Substitutions in a nanobody designed against DinB

Target, damage-inducible protein DinB from Gammaproteobacteria (possibly a single domain of it): MQFAKAFQYKKWANRNLLDYGEQQFSKLPESDGTFFIRILNHTTVVDSLFISRILGEPEKYRGDNTVETPTLSALRDTMNLNDSWLVHYAESAS

Starting nanobody (VHH): EVQLVESGGGLVQPGGSLRLSCVGSGRTLSDYFMGWYRQAPGQEPEFLARILPGVYIIYADSVKGRFTISRDLAKSTVYLQMDYLKPEDTAVYYCNAISAYGPERAWGQGTQVTVSS

Predicted starting complex, target first:
Amino acid sequence: MQFAKAFQYKKWANRNLLDYGEQQFSKLPESDGTFFIRILNHTTVVDSLFISRILGEPEKYRGDNTVETPTLSALRDTMNLNDSWLVHYAESAS
Amino acid sequence: EVQLVESGGGLVQPGGSLRLSCVGSGRTLSDYFMGWYRQAPGQEPEFLARILPGVYIIYADSVKGRFTISRDLAKSTVYLQMDYLKPEDTAVYYCNAISAYGPERAWGQGTQVTVSS
């Protein structure tokens, strides 16, 4: 259960960070918004590498971020899908 | 439950190209990690390609540079473009869907690809 709780916390934290970002972006310089998005996007790339390994679908390292900076909405969709899958995986592995 | 139907297989000469399609129904494909496998007789299934969220795409080394996975969510369709085909690409090709939100994994019935002169 500790394994699943860690992923549940990660999902909760990501949702809260995205909600906070959505509330604050109109008040911030564009560069701060881009930095925020790119930090979180890095975590989605790492998550995708983990998912590929769990699935047994090999992947060579491709770097730790994407060339393009996603929109906040696209980032939210990506994080929600990754986090949901990882929580389910962790719950079934326990 | 998502239902998957592959098409576009057939006989092609070495060096030729084919484009496989996988049409999904019952659920939106945006909630699934879509991918392709193939299986030749007497062999274990071989992973080919997967679309993960954020347009993160994974290819098996054996097909990287020759095969391209893509999708059109409005048409509920995933594609596998196969170029520079070789006799060793001969197999039944399967579309695969993994739910982001639960245990569901779905397979199509497969489409035969034969690469022969």
């Amino acid at each position: 259960m500790q394994f699943a709780k860690a992923f549940q916390y990660k999902k909760w934290a990501n949702r809260n960070l995205l909600d906070y970002g959505e509330q604050q972006f109109s008040k911030l310089p564009e560069s701060d918004g881009t930095f925020f998005i790119r930090i979180l996007n890095h975590t989605t790339v790492v998550d995708s590498l983990f998912i590929s390994r769990i699935l047994g679908e090999p992947e060579k390292y491709r770097g730790d971020n994407t060339v393009e900076t996603p929109t906040l909405s696209a980032l939210r969709d990506t994080m929600n899908l990754n986090d949901s899958w990882l929580v389910h995986y962790a719950e079934s592995a326990s | 439950e998502v239902q998957l139907v592959e098409s576009g297989g057939g006989l092609v000469q070495p060096g030729g190209s084919l484009r496989l399609s996988c049409v999904g129904s019952g659920r939106t494909l945006s909630d699934y990690f879509m991918g392709w496998y193939r299986q030749a007789p007497g062999q274990e299934p071989e992973f080919l390609a997967r679309i993960l969220p954020g347009v993160y795409i994974i290819y098996a080394d054996s097909v990287k540079g020759r095969f391209t996975i893509s999708r059109d969510l409005a048409k509920s369709t995933v594609y596998l473009q196969m170029d520079y085909l070789k006799p060793e690409d001969t197999a039944v090709y399967y579309c695969n869907a993994i739910s982001a939100y639960g245990p569901e994994r779905a397979w199509g019935q497969g489409t035969q690809v034969t690469v022969s002169s």

The site combined a helical surface with a neighbouring loop. Binder Phe33 in CDR1 lay against target Ile51, Leu81 and Trp85. CDR2 ran across target Ser48 to Ser52 and Thr78 to Asn82, while CDR3 reached Leu55, Leu81, Trp85 and His88. In the target loop, Glu57 formed a salt bridge with binder Arg50 and a hydrogen bond with binder Tyr37. Residues are numbered sequentially along each chain, without an antibody numbering scheme.

All structures were predicted, and every binding outcome was computed from those models rather than measured. Each mutant was made from and compared with the baseline, the best design up to that point.

Mutant 1. Pro53Val/Tyr101Asn was a much poorer predicted binder than the starting design. In CDR2, Pro53 had rested against target Thr78, Leu81 and Asn82. In CDR3, Tyr101 had covered target Leu81 and Ser84 and hydrogen-bonded to Asn80. The mutant could not be placed reliably on the target, so its contacts were unknown. Losing either ring could have disturbed the packing around Leu81.

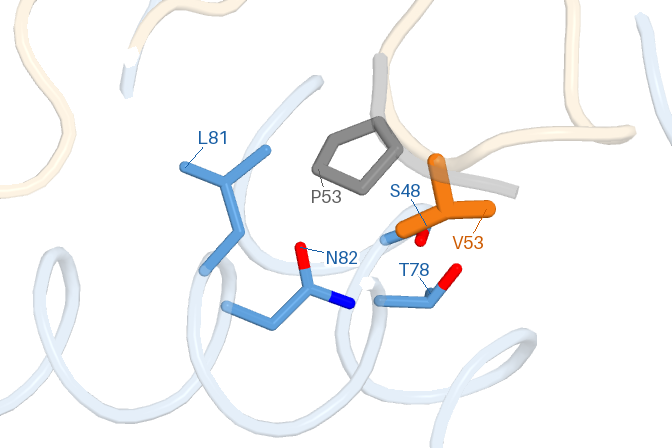
Pro53Val near target Thr78, Leu81 and Asn82, with the old side chain gray, the new one orange and target residues blue. Dashes in these pictures mark polar contacts in a single prediction; the text counts only contacts that most of the models share.

Mutant 2. Pro53Leu/Ile58Ser was predicted to diminish binding sharply, and no dependable complex emerged. Leucine put a longer side chain where proline had fitted against the target helix, while serine removed the hydrophobic bulk that binder Ile58 had laid on target Ser52. The two CDR2 changes could not be separated here.

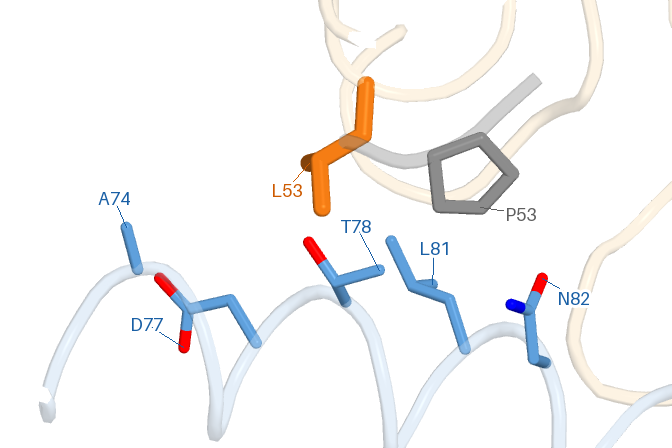
Pro53Leu, overlaid on the baseline pose, with target Thr78, Leu81 and Asn82.

Mutant 3. With Pro53Ile/Tyr56Gly, the nanobody was again a far poorer predicted binder. Binder Tyr56 had lain over target Ser48 and Leu49, and glycine had no side chain to cover them. Isoleucine also brought branched bulk to position 53. Either could have explained why the model found no settled binding mode.

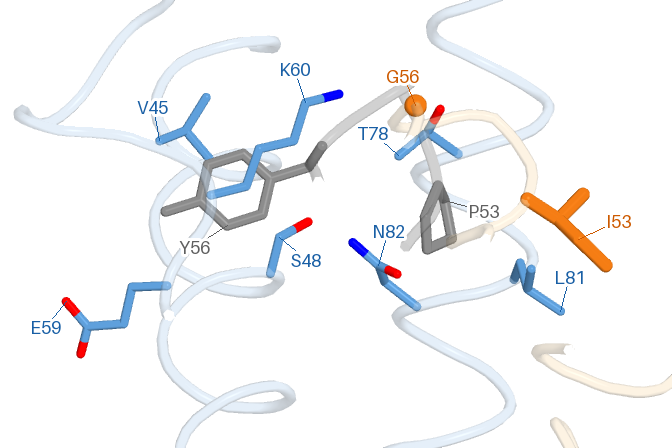
Pro53Ile/Tyr56Gly with target Val45, Ser48, Thr78, Leu81 and Asn82.

Mutant 4. Phe33Ile/Ile57Gln was predicted to diminish binding greatly and left the docking uncertain. The ring of binder Phe33 had spanned target Ile51, Leu81 and Trp85, a patch that isoleucine might fill less well. Binder Ile57 had bonded to target Arg62 through the backbone, which glutamine could in principle also do. Position 33 was thus the likelier cause, though untested alone.

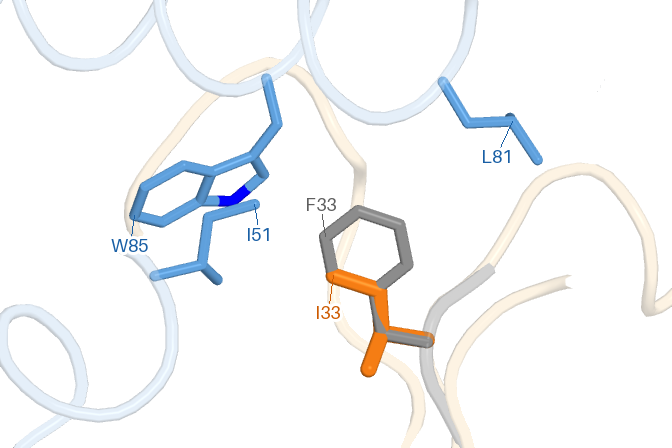
Phe33Ile, overlaid on the baseline pose, with target Ile51, Leu81 and Trp85.

Mutant 5. The single substitution Ile58Glu gave a much poorer predicted binder, with no trustworthy pose. Binder Ile58 had contacted target Ser52, near the loop carrying Glu57 and Glu59. A carboxylate there may have been repelled by those acids, or been costly to bury without a partner.

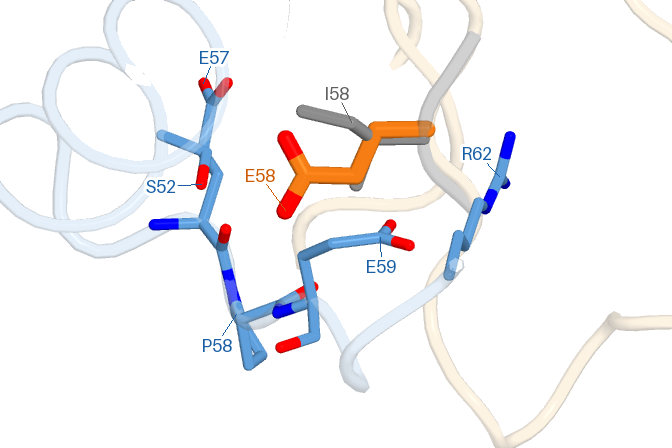
Ile58Glu, overlaid on the baseline pose, with target Ser52, Glu57, Glu59 and Arg62.

Mutant 6. Ser30Lys/Leu52Met was predicted to boost binding. In CDR1, Lys30 only grazed target Leu81, as serine had. In CDR2, Met52 kept leucine's contacts with target Ser48 and Ile51. The gains lay elsewhere: binder Tyr37 packed against target Glu57, binder Tyr56 reached Val45, and binder Tyr59 made a backbone hydrogen bond to Glu59. Flexible methionine may have let the surfaces settle together, but neither substitution was isolated. Both entered the baseline.

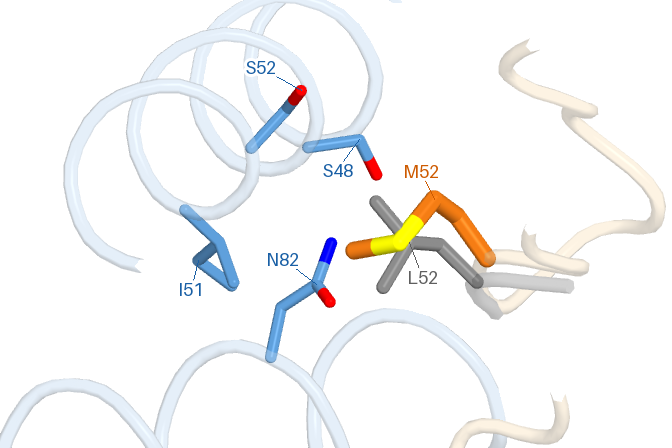
Leu52Met with target Ser48, Ile51, Ser52 and Asn82.

Mutant 7. Met52Ser made the nanobody a far poorer predicted binder, without a reliable position on the target. Leucine and methionine had both reached target Ser48 and Ile51, whereas serine was short and polar. Position 52 therefore appeared to need a sizeable hydrophobic side chain.

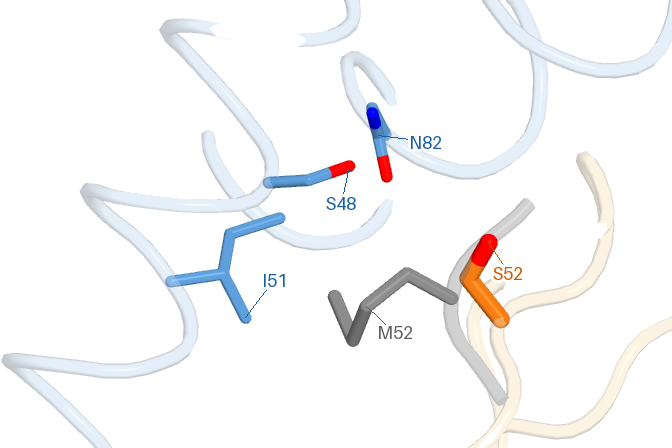
Met52Ser, overlaid on the baseline pose, with target Ser48, Ile51 and Asn82.

Mutant 8. For Lys30Leu/Pro53Leu, the prediction was a steep loss of binding, and the complex was poorly defined. Binder Lys30 had hardly met target Leu81, so it had little contact to lose. Pro53 had sat directly on target Thr78, Leu81 and Asn82, making its replacement the stronger suspect.

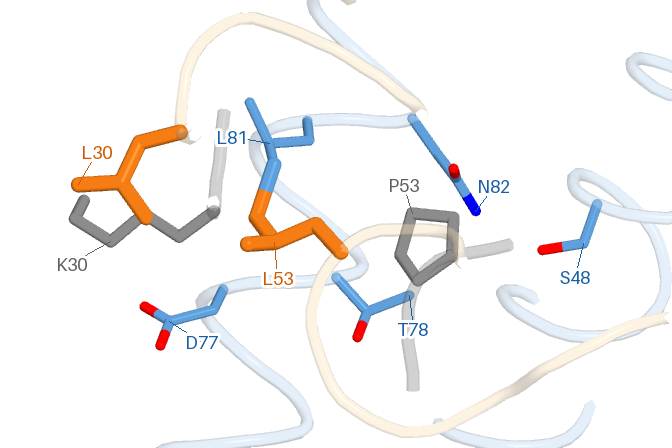
Pro53Leu/Lys30Leu with target Asp77, Thr78, Leu81 and Asn82.

Mutant 9. Pro53Leu alone was predicted to diminish binding severely, again with no credible pose. This substitution was therefore sufficient for a loss like those of mutants 2 and 8. Leucine probably needed more room than the helix around target Thr78 and Leu81 allowed, which would also fit the valine and isoleucine mutants.

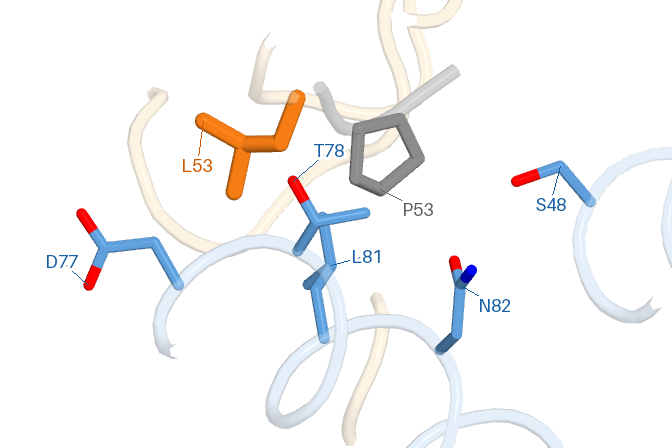
Pro53Leu with target Ser48, Thr78, Leu81 and Asn82.

Mutant 10. Phe33Asn was a much poorer predicted binder, and its placement was unresolved. It exchanged an aromatic ring for a small polar amide facing target Ile51, Leu81 and Trp85. That nonpolar patch presumably needed broad hydrophobic cover and offered little to an amide.

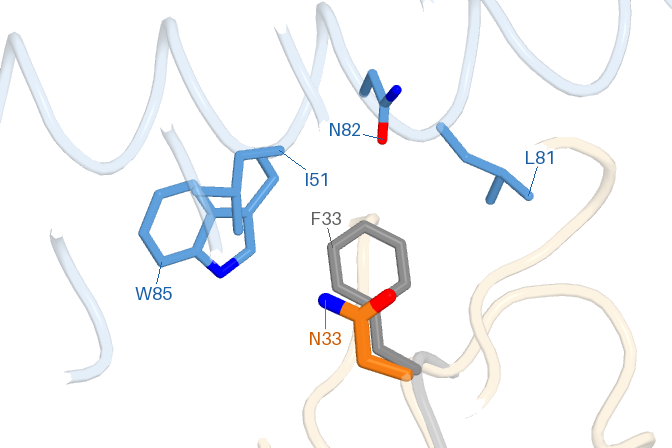
Phe33Asn, overlaid on the baseline pose, with target Ile51, Leu81 and Trp85.

Mutant 11. Ile58Lys was predicted to diminish binding heavily and yielded no convincing complex. In this baseline, binder Ile58 had touched both Ser52 and Glu59 of the target. Lysine might have paired with Glu59, yet it fared as badly as glutamate had. Simple repulsion could not explain both results, which suggested that the position suited long, charged side chains poorly, whatever their sign.

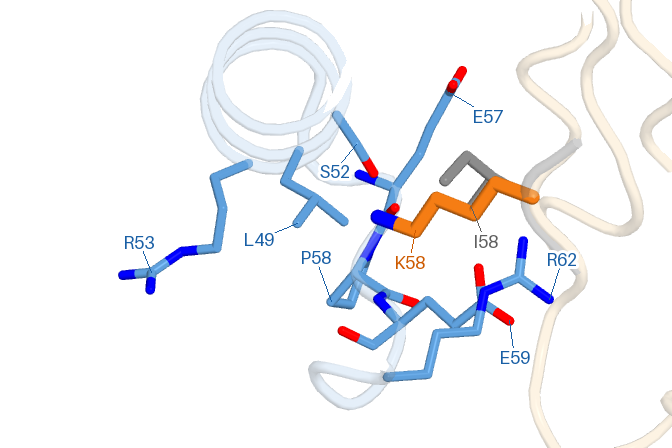
Ile58Lys, overlaid on the baseline pose, with target Ser52, Arg53, Glu57 and Glu59.

Mutant 12. Gly54Leu left predicted binding essentially unchanged. In CDR2, Gly54 had made a backbone hydrogen bond to target Thr78, and leucine packed on Ala74 instead. Binder Phe33 also lost target Ile51, and binder Ile58 lost Ser52. There was evidently room for a side chain, but the new packing seemed only to offset the losses. The baseline was retained.

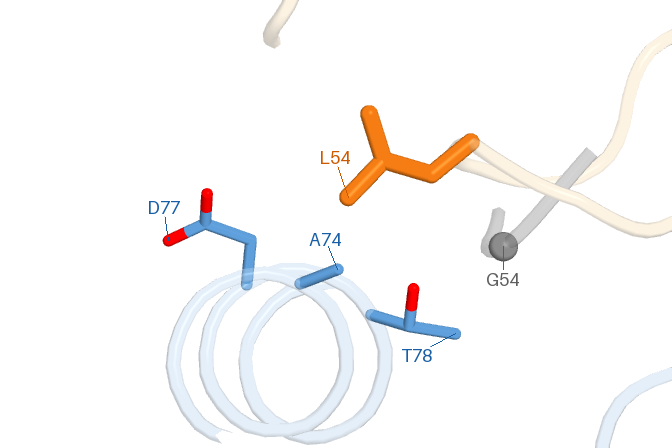
Gly54Leu with target Ala74, Asp77 and Thr78.

Mutant 13. Ile58Thr/Arg105Gln was neither a better nor a poorer predicted binder. Thr58 kept target Glu59 but gave up Ser52, and Gln105 in CDR3 lost arginine's faint contacts with target Leu55 and Trp85. Binder Arg50 no longer packed on target Glu57, Pro53 left Asn82, and the backbone bond from Tyr59 to Glu59 disappeared. Despite these losses, a compact, uncharged residue at 58 appeared tolerable. Neither substitution was kept.

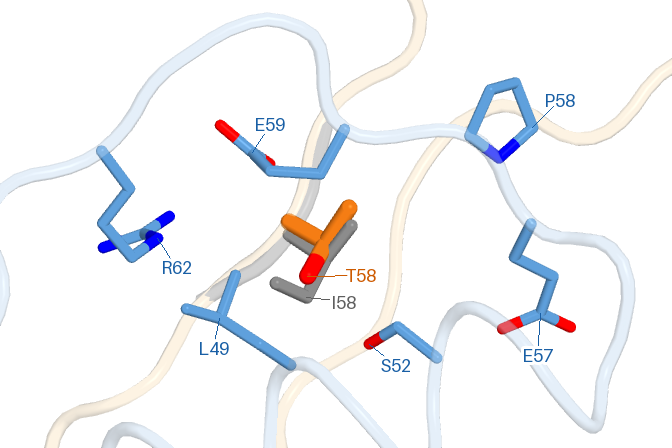
Ile58Thr with target Ser52, Glu57, Glu59 and Arg62.

Mutant 14. Asp31Tyr/Ile57Glu/Tyr101Gln had no clear effect on predicted binding. Tyr31 in CDR1 packed on target Leu81, which aspartate had only brushed, while Gln101 gave up most of tyrosine's contact with Leu81 and Ser84. One ring may have compensated for the other. Binder Glu57 kept the backbone bond to target Arg62 without adding a salt bridge. Binder Asp61 paired with target Lys60, and binder Lys64 no longer sat near the like-charged Arg62. The baseline stayed as it was.

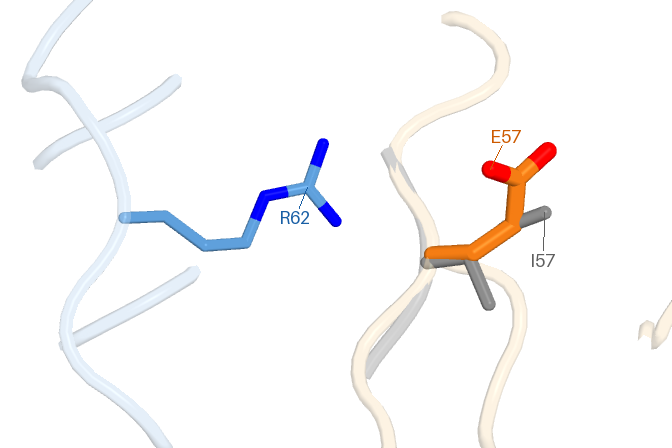
Ile57Glu with target Arg62.

Mutant 15. Val55Gln was a better predicted binder and became the baseline. Neither valine nor glutamine at this CDR2 position made a persistent contact with the target, so the contacts did not explain the gain. A polar amide may simply have suited an exposed position better than valine did.

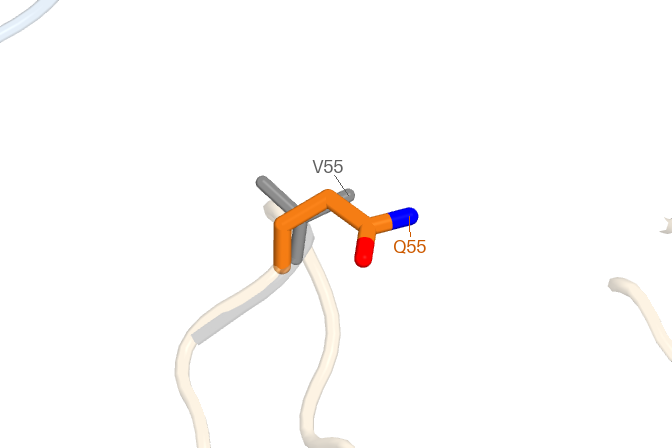
Val55Gln, with no target residue near enough to be drawn.

Mutant 16. Phe33Trp/Pro53Ala was predicted to diminish binding substantially. Trp33 still met target Ile51 and Trp85 but lost Leu81, and Ala53 kept Thr78 and Leu81 but lost Asn82. New contacts, binder Asp61 against target Lys60 and a salt bridge from binder Lys64 to Glu59, did not make up the difference. The larger indole may have fitted the hydrophobic patch badly, although alanine's share was unknown.

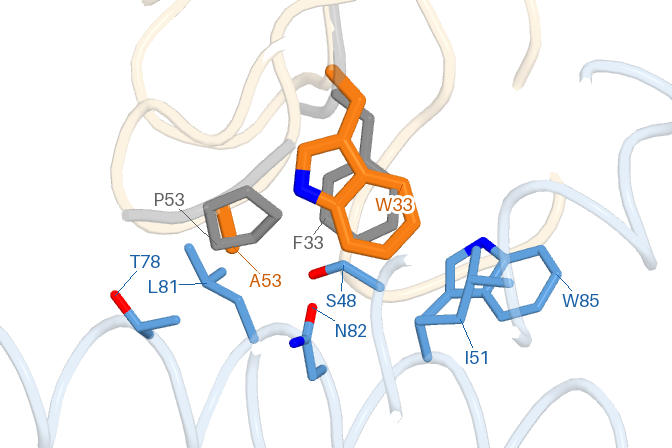
Phe33Trp/Pro53Ala with target Ile51, Thr78, Leu81, Asn82 and Trp85.

Mutant 17. Pro53Gly/Gly54Ser/Ile58Ala was predicted to boost binding. Gly53 only skimmed target Thr78 and Leu81. Ser54 preserved the backbone bond to Thr78, packed on Ala74 and added a hydrogen bond to Asp77. Ala58 touched target Glu59, as isoleucine had. Binder Met52 gained target Ser52, Gln55 reached Pro70, and Lys64 formed a salt bridge with Glu59. Packing was lost between binder Arg50 and target Glu57, Tyr56 and Leu49, and Pro103 and His88. Smaller residues at 53 and 58 may have let CDR2 reseat with serine in bonding range, but no single change could be credited. All three were carried forward.

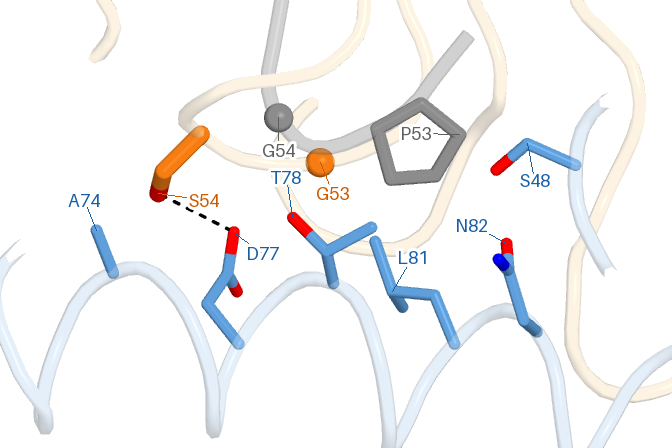
Pro53Gly/Gly54Ser with target Ala74, Asp77, Thr78 and Leu81.

Mutant 18. Phe33Val/Ala100Gly produced a far poorer predicted binder that could not be docked with confidence. Valine shrank the side chain covering target Ile51, Leu81 and Trp85. Glycine removed the methyl group that Ala100 in CDR3 had placed on Leu81, and may have loosened its backbone-to-backbone hydrogen bond with Trp85. Both changes stripped cover from the same patch, and neither was kept.

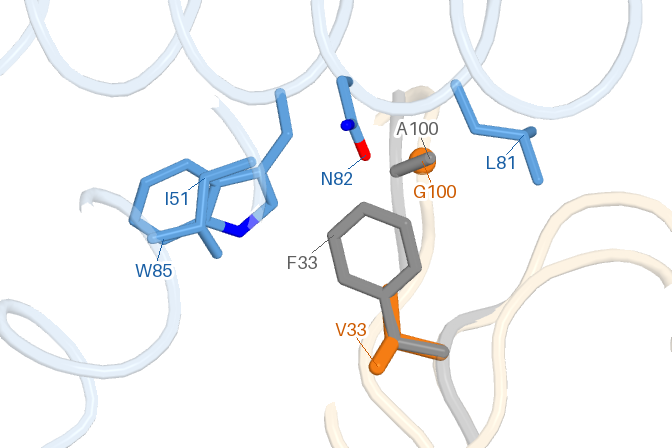
Phe33Val/Ala100Gly, overlaid on the baseline pose, with target Ile51, Leu81 and Trp85.

Mutant 17 was the best design overall, carrying Ser30Lys/Leu52Met/Pro53Gly/Gly54Ser/Val55Gln/Ile58Ala. It was a much better predicted binder than the start, with a confidently modelled interface in which binder Gln55 also touched target Ala74 and hydrogen-bonded to Asn41.

Final nanobody: EVQLVESGGGLVQPGGSLRLSCVGSGRTLKDYFMGWYRQAPGQEPEFLARIMGSQYIAYADSVKGRFTISRDLAKSTVYLQMDYLKPEDTAVYYCNAISAYGPERAWGQGTQVTVSS

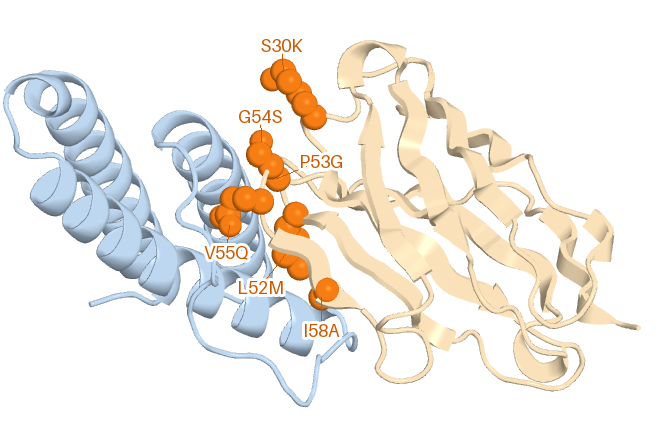
The whole final complex, with the target pale blue, the binder pale orange and side chains differing from the start as orange spheres.

The predictions favored close hydrophobic cover of target Ile51, Leu81 and Trp85. On the binder, that meant phenylalanine at 33, supported by Ala100 and Tyr101, and methionine or leucine at 52 against target Ser48 and Ile51. Binder Tyr56 covered Val45 and Ser48, and Ile98 covered Leu55. Every mutant that replaced Phe33 did much worse, although only asparagine was tested alone.

Around this core, the models favored compact or polar CDR2 residues: glycine or proline at 53, serine at 54 bonding to target Asp77 and Thr78, glutamine at 55, and an uncharged alanine, threonine or isoleucine at 58. The target loop was held through Glu57 by binder Arg50 and Tyr37, through Glu59 by binder Lys64, and through Arg62 by a backbone bond from binder position 57, though these contacts were not tested individually. The changes to avoid, by these predictions, were a small polar residue at 33 or 52, a bulky aliphatic side chain at 53, and a long charged one at 58.